# Designing a minibinder against a Morganellaceae restriction endonuclease

The target is a restriction endonuclease from Morganellaceae.

Target sequence: MKLNPNKNISSEAVTLTKAINMLLSESYEHKLKFLADKKISCEDWLKSELLFLMTEMKLSIWDRPRISKKPCRFADIGFTAADESLCDNYNFIEIKIWQYGTQNKHAKSTALDIKKLRDCDYKREHFLLIFTMLESAKSHEDIAAKWQEYRKKIENILEDEKYTGEIIIDNPLCFGGPFGVMLFSIKP

Starting binder sequence: DEAEQVERIARELLALLREDGFSSFDEQVVRQIARRPKDGNVESAASQLEILLTAAERERASR

A model of the two together, with the target as the first chain:
């Protein structure tokens, strides 16, 4: 999976790239480091702040939208730039936080989310957003190595499922670490 | 060399954004991507800036 964007990058991916980088701005640096250092669960906060930023960018947003009926499944975030009444053009985001546990456990959980997005009722580009907060006394090199191993597992899952997926953001040492962010685009 | 690419693309994009009167939000995004090439994935920073430059060029061409 390549980092360099192809010529067909979607406006949805551009918008998410902007929103996520604003979430990683200096305005949030101290809070994000505090949450990581104190091992405080931050999933709801990160989701809420991302939703707010997306609203500031004039997106229509939905919290925990239903994405399939049989079986009933939900995503973390739904959004559209289009008029909802005219086109039913929803894009979904699954958010994963990795703070503890093994890479294999998190990769298996992520594989289920990828399959959920693949099998949903909306056949559009969807996104997987992964935050890591791997607090460690270990070096930045060790964090980066674990990051690369995890990314490769996700890429292998996407290839095995025969997705056309792209990695858009791969920042393993945000704020000098240990906070990391990945954004994947998942196309049907 | 990739760090130089990040700085070059960031300067080009900032110049384009200012010329077209783009929002301070977009300028802040560019600065956030460019500010940490040594502490992050420099290739990802360059790729993200190229995405934003492509998007800005598409918007300009559509006018």
């Amino acid at each position: 999976m390549k980092l360099n964007p192809n010529k067909n990058i979607s406006s949805e991916a551009v918008t998410l790239t902007k929103a996520i980088n604003m979430l990683l701005s200096e305005s949030y640096e101290h809070k994000l480091k505090f949450l990581a250092d104190k091992k405080i669960s931050c999933e709801d906060w990160l989701k809420s702040e991302l939703l707010f930023l997306m609203t500031e960018m004039k997106l229509s947003i939905w919290d925990r939208p239903r994405i399939s009926k049989k079986p009933c499944r939900f995503a973390d975030i739904g959004f559209t730039a289009a008029d909802e009444s005219l086109c039913d053009n929803y894009n979904f985001i699954e958010i994963k936080i990795w703070q503890y546990g093994t890479q294999n456990k998190h990769a298996k959980s992520t594989a289920l989310d990828i399959k959920k997005l693949r099998d949903c009722d909306y056949k559009r580009e969807h996104f997987l957003l992964i935050f890591t907060m791997l607090e460690s006394a270990k070096s930045h090199e060790d964090i980066a190595a674990k990051w690369q191993e995890y990314r490769k597992k996700i890429e292998n899952i996407l290839e095995d499922e025969k997705y056309t997926g792209e990695i858009i953001i791969d920042n393993p040492l945000c704020f000098g670490g240990p906070f990391g962010v990945m954004l994947f685009s998942i196309k049907p | 060399d990739e760090a130089e690419q990040v700085e070059r693309i960031a300067r080009e994009l900032l110049a384009l954004l200012r010329e077209d009167g783009f929002s301070s939000f977009d300028e802040q995004v560019v600065r956030q991507i460019a500010r940490r090439p040594k502490d992050g994935n420099v290739e990802s920073a360059a790729s993200q800036l190229e995405i934003l430059l492509t998007a800005a060029e598409r918007e300009r061409a559509s006018r």

All structures and binding effects described here come from computation, not from measurement.

## Where helices 2 and 3 meet the target

The first candidate makes the binder edits V29Q+L52I. V29, on helix 2, rests against target K18 and M22, and L52, on helix 3, also leans on K18. Predicted binding is far weaker, and the starting sequence remains the working design. No reliable pose emerges. A polar amide and a β-branched side chain may fit poorly around the aliphatic stem of K18, but either edit could be responsible.

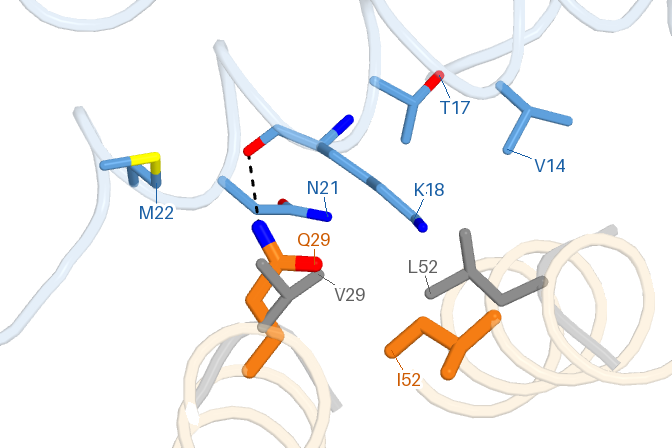
V29Q+L52I near target K18 and M22, with old side chains in gray, new ones in orange and target residues in blue. Each close-up shows one of several predicted models, with close polar atoms joined by dashes; the description keeps to bonds found in a majority of the models.

In D39S+R58H, the outgoing D39 only grazes target L173 and G176 from helix 2, while R58 on helix 3 hydrogen-bonds to the backbone of target I9. The candidate ranks worse. S39 still brushes L173, H58 finds no lasting partner, and binder N41 loses its bond to target D170. Histidine probably lacks arginine's reach, though the serine may share the blame.

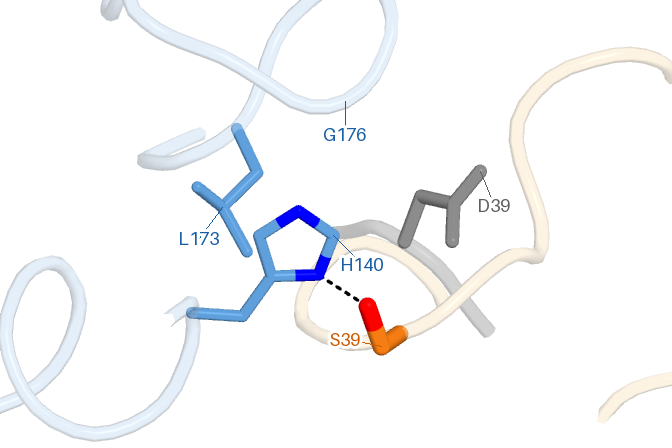
D39S beside target H140, L173 and G176.

S47T+R58L changes two helix 3 residues, S47 lying against target L3 and R58 bonding to the target's I9 backbone. This is a much poorer predicted binder. T47 only skims target I167 and I168, and L58 holds on to nothing. Leucine cannot donate a side-chain hydrogen bond, and threonine suits a helix poorly, so both may cost something.

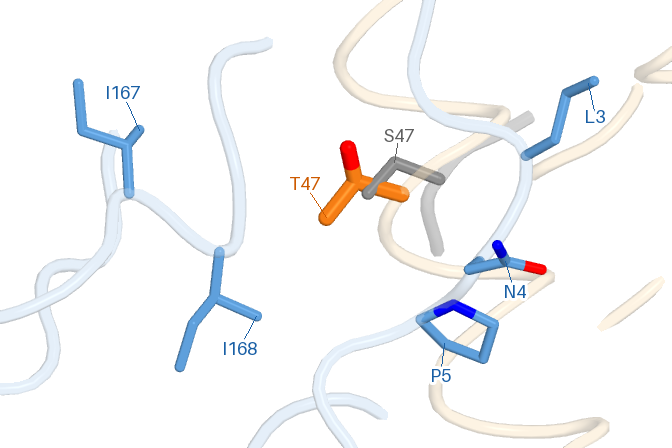
S47T among target L3, I167 and I168.

## Helix 3 and the target strand

Next comes S44L+S47N. Binder S44 sits against target D170 and hydrogen-bonds to its backbone, and S47 touches target L3. The pair is computed to be strongly unfavorable. The model cannot place this binder with confidence. Leucine would leave the strand's backbone without its polar partner, a plausible cause that cannot be separated from the edit at 47.

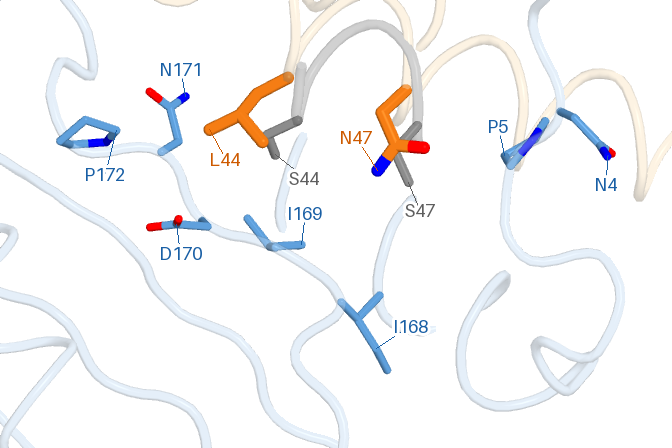
S44L+S47N near target I168, I169, D170 and N171.

S44N+I51M replaces the same serine, bonded to the target's D170 backbone, along with I51, which lies farther down helix 3 on target P5, I9 and V14. Predicted binding is stronger, and this candidate becomes the working design. N44 bonds to the backbone of both I168 and D170 on the target and rests against I169 and D170. M51 gives up P5, keeps I9 and V14, and reaches T17 and I168. An amide can both donate and accept along a strand edge, and flexible methionine can follow an uneven hydrophobic surface. Either or both may explain the gain.

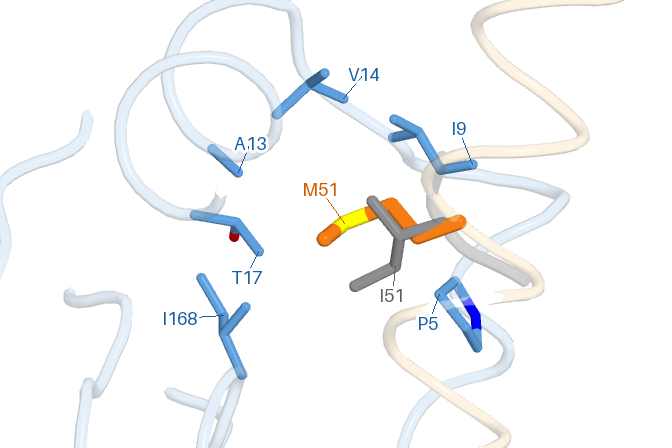
I51M among target P5, I9, V14, T17 and I168.

## Helix 2 along the target helix and loops

V29T+R35L alters binder V29, which covers target K18 and M22, and R35, which forms salt bridges with target E26 and E29 and lies against F175. It ranks far worse and is dropped. There is no trustworthy pose to inspect, but the chemistry suggests two costs: threonine brings a hydroxyl to a nonpolar contact, and leucine cannot pair with the glutamates.

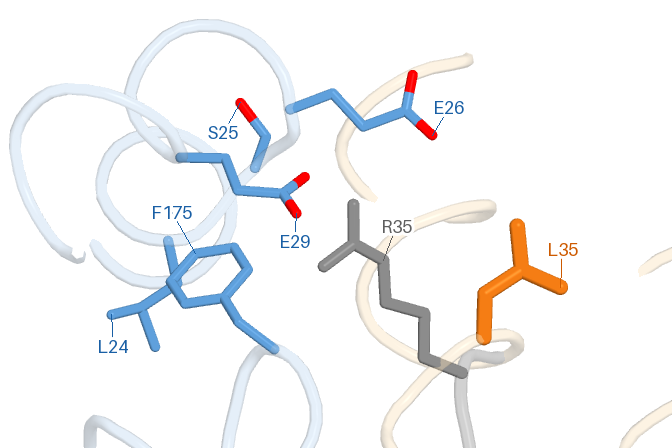
R35L near target E26, E29 and F175, with the candidate overlaid on the earlier pose.

Both residues replaced in D26I+L52I engage target K18, binder D26 through a salt bridge and L52 through packing. The candidate is markedly inferior by the score, and its placement is uncertain. Isoleucine at 26 would take away the lysine's counter-charge. L52I has now appeared in two unsuccessful pairs, which makes it suspect without isolating it.

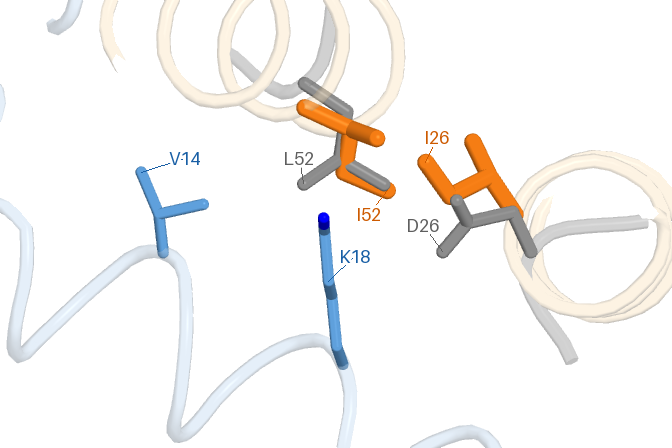
D26I+L52I near target V14 and K18, with the candidate overlaid on the earlier pose.

For Q28K+D39H, the starting point is binder Q28 touching target M22 and bonding to S27, with D39 against target H140 and L173, close to the like charge of E141. The result is a poorer predicted binder. The pose shifts: K28 keeps only M22, H39 moves onto target F175 and G176, and binder R35 loses its salt bridge to target E29. Removing an apparent repulsion is not enough here, perhaps because the rearrangement costs more than it returns.

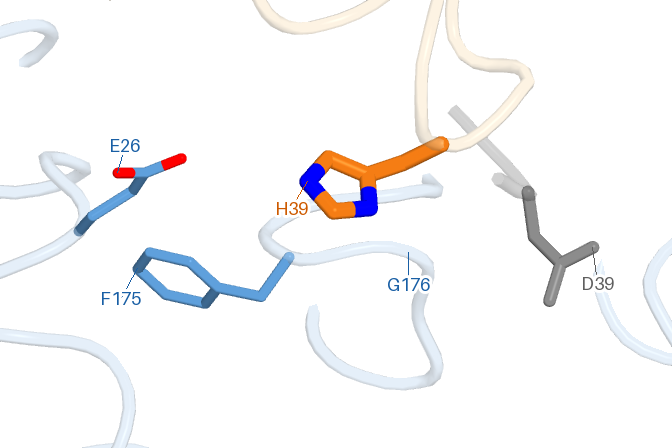
D39H near target E26, F175 and G176, with the previous binder overlaid on the new pose.

Q28F+D39S revisits those positions, giving up the glutamine's contacts with target M22 and S27 and the aspartate's with H140 and L173. Predicted binding is much weaker. With no dependable pose, the cause stays open, although a rigid ring may be hard to accommodate beside M22.

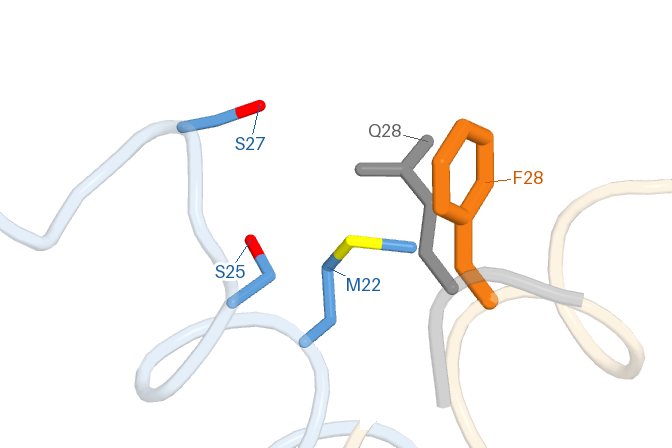
Q28F beside target M22, S25 and S27.

E2R+Q32A pairs an edit on helix 1, where E2 has no persistent contact with the target, with one on helix 2, where Q32 lies across target N21, L24 and S25. This candidate ranks better and takes over as the working design. R2 also stays clear of the target, and A32 touches only S25, but the binder repositions. Its R36 now bonds to target N21, D26 settles against K18, and D39 meets F175, while R35 lets go of target E29 and F175. A small, helix-favoring residue may let helix 2 seat more comfortably, though the charge reversal at position 2 could also contribute.

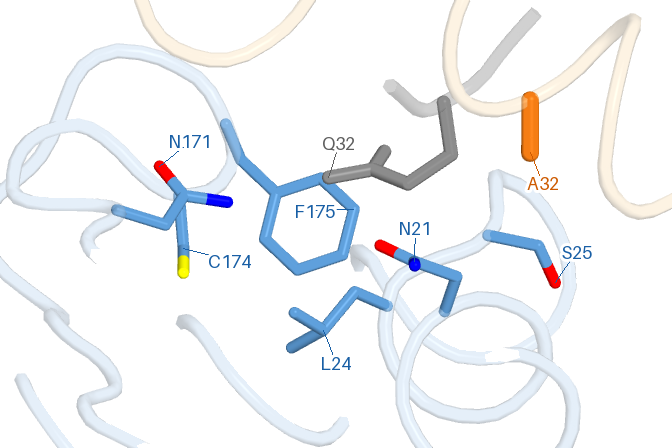
Q32A facing target N21, L24 and S25.

## The edges of the interface

In Q28M+T54W, binder Q28 starts out against target M22, and T54 on helix 3 has no stable contact. The combination is computed to be highly unfavorable. M28 keeps M22, and W54 lands on target K7 and I9, but binder R58 loses a bond it has been making to the K7 backbone. The indole may crowd the arginine out of this loop, so added contact need not mean a better fit.

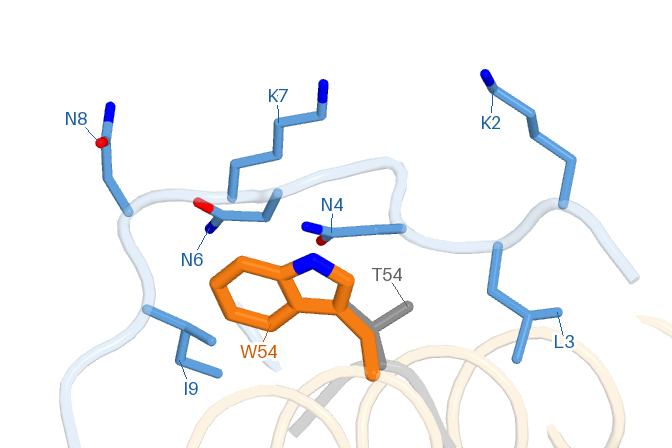
T54W against the target loop carrying K7, N8 and I9.

P37G+D39H acts at the end of helix 2, where P37 makes no regular target contact and D39 rests on target F175 and G176. It is inferior by the score. G37 also touches nothing, H39 only grazes G176, and binder R58 again loses the target's K7 backbone. Trading proline for glycine may loosen the turn, and histidine appears to sit less snugly than aspartate.

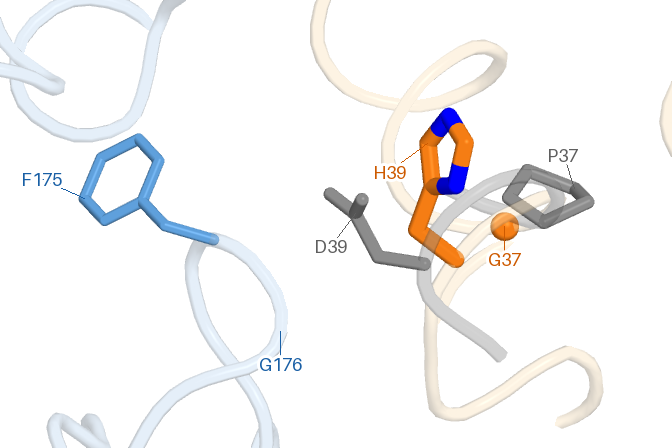
P37G+D39H near target F175 and G176.

With L52R+R58D, the binder exchanges the leucine on target K18 and the arginine bonded to the backbone of target K7 and I9. It ranks much worse, and no convincing complex is predicted. Both edits look costly: R52 would bring positive charge up to a lysine, and D58 is short and cannot donate to backbone carbonyls.

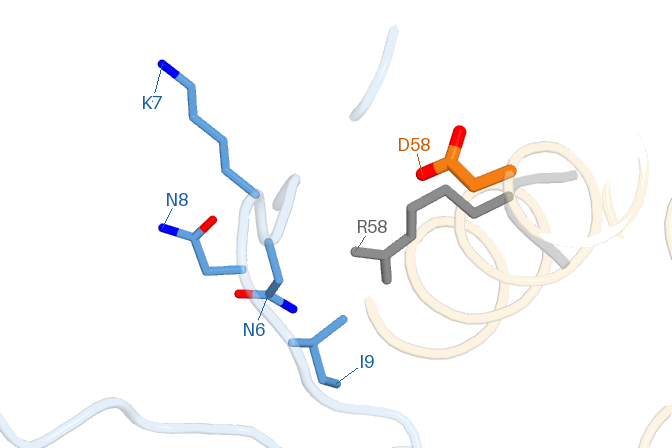
R58D beside target K7, N8 and I9, with the candidate overlaid on the earlier pose.

## The central helices and their neighbors

D26E+Q28K lengthens the binder aspartate that packs and forms a salt bridge with target K18, and replaces the glutamine on target M22. Predicted binding is essentially unchanged, so the working design stays. Binder E26 keeps both interactions with K18, and K28 still lies on M22. Either acid apparently serves, and lysine's aliphatic stem can stand in for glutamine's.

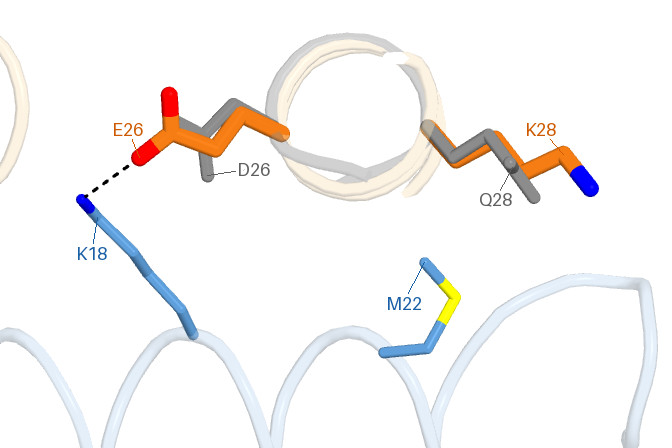
D26E+Q28K facing target K18 and M22.

N44I+E50W returns to helix 3. In the current pose, N44 bonds to the target's D170 backbone and both bonds to and packs against N171, while E50 has no consistent partner. This is a far poorer predicted binder. I44 merely touches D170, and although W50 reaches target L3 and P5, binder R36 loses target N21. As with leucine earlier, a hydrocarbon at 44 cannot hydrogen-bond to the strand, and the tryptophan's new packing does not appear to compensate.

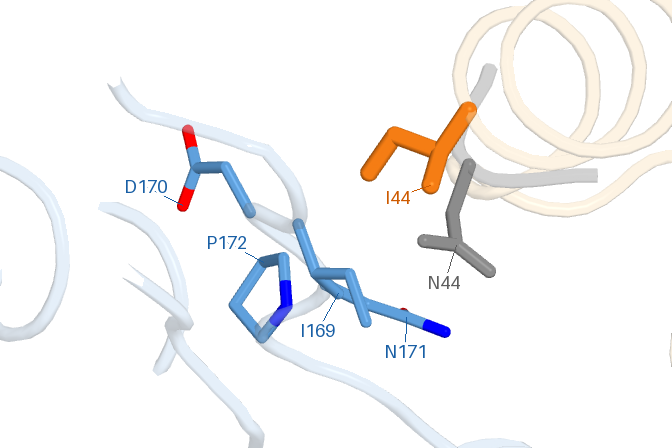
N44I beside target I169, D170 and N171.

A32I+A46I enlarges two binder alanines, A32 touching target S25 and A46 on helix 3 without any steady contact. The candidate ranks worse. I46 remains off the target, while I32 spreads over target N21, M22, L24 and S25. The pose moves, and binder V29 leaves M22 while D39 leaves F175. Extra bulk at 32 may lever the helix away from these contacts, though I46 could also disturb the binder's own fold.

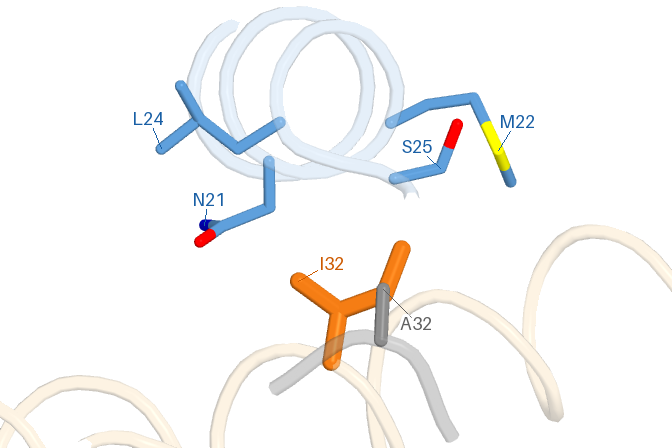
A32I against target N21, M22, L24 and S25.

F25D+M51I replaces F25, the helix 2 ring on target K18, M22 and M57, and M51, which spans target I9, T17 and I168. Predicted binding falls sharply. D25 retains only M57 and sits near the like charge of target E56, and I51 reaches only I9. Shrinking both hydrophobic contacts while adding a repulsion probably accounts for the loss.

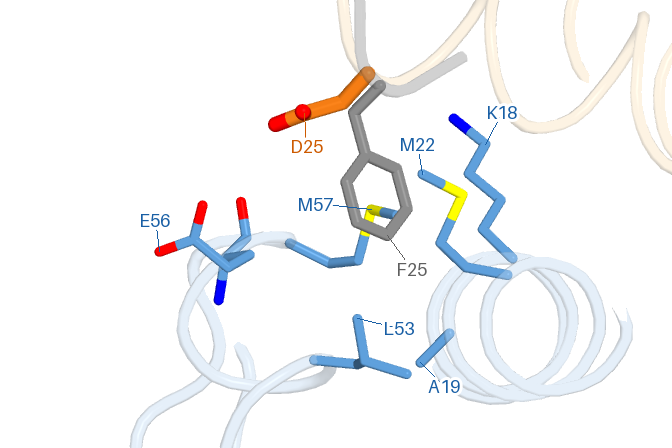
F25D among target K18, M22, E56 and M57.

In A32F+R58I, the alanine on target S25 gives way to a ring, and the arginine bonded to the target's K7 and I9 backbone to a branched hydrocarbon. The pair is computed to be unfavorable. F32 contacts target N21, L24, S25 and F175, but the pose shifts, binder N41 loses its bond to target N171, and I58 has no lasting contact. This fits both a preference for small size at 32 and a need for arginine's reach at 58, without distinguishing them.

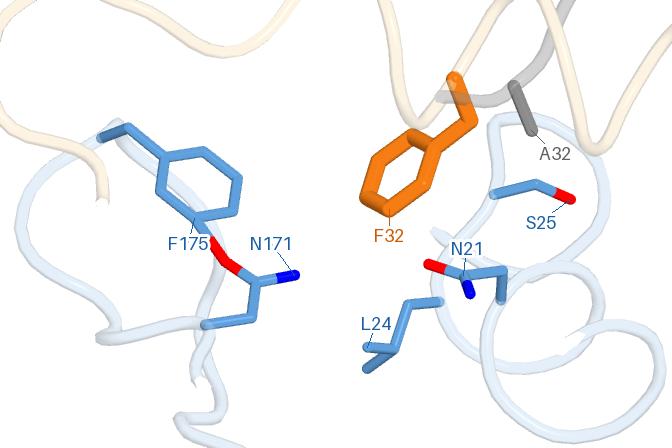
A32F near target N21, L24, S25 and F175.

## The resulting complex

The best design overall is the working design carrying E2R+Q32A+S44N+I51M. It ranks better than the start, and its interface is predicted with confidence.

Final binder sequence: DRAEQVERIARELLALLREDGFSSFDEQVVRAIARRPKDGNVENAASQLEMLLTAAERERASR

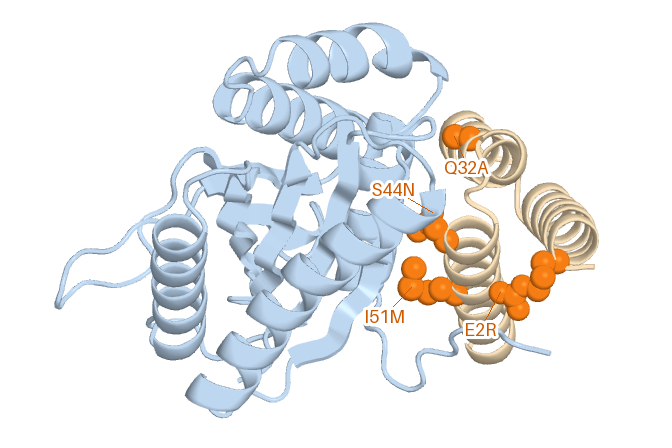
The final complex, with the target in pale blue, the binder in pale orange and side chains that differ from the start as orange spheres.

## What this target wants from a binder

Because the edits came in pairs, the preferences at single positions are inferences. The predictions favor nonpolar packing around target K18 and M22, supplied by binder F25, V29 and L52, with an acid at 26, aspartate or glutamate, to meet the lysine's charge. Position 28 tolerates glutamine or lysine against M22. Alanine is favored at 32, facing target S25, while binder R36 and Q48 hydrogen-bond to target N21 and D39 rests on F175 and G176.

Along helix 3, the predictions favor a small hydrogen-bonding side chain at 44, preferably asparagine, for target D170 and N171, supported by binder N41. They favor flexible methionine at 51 across target I9, T17 and I168, and arginine at 58 to reach the backbone of target K7 and I9.

The changes to avoid, on these predictions, are polar residues at 29, an acid at 25 near target E56, hydrocarbons at 26 or 44, bulk at 32, and replacement of L52 or R58. Tryptophans at 50 and 54 add contacts at the rim, yet both appear in much poorer predicted binders that lose hydrogen bonds elsewhere.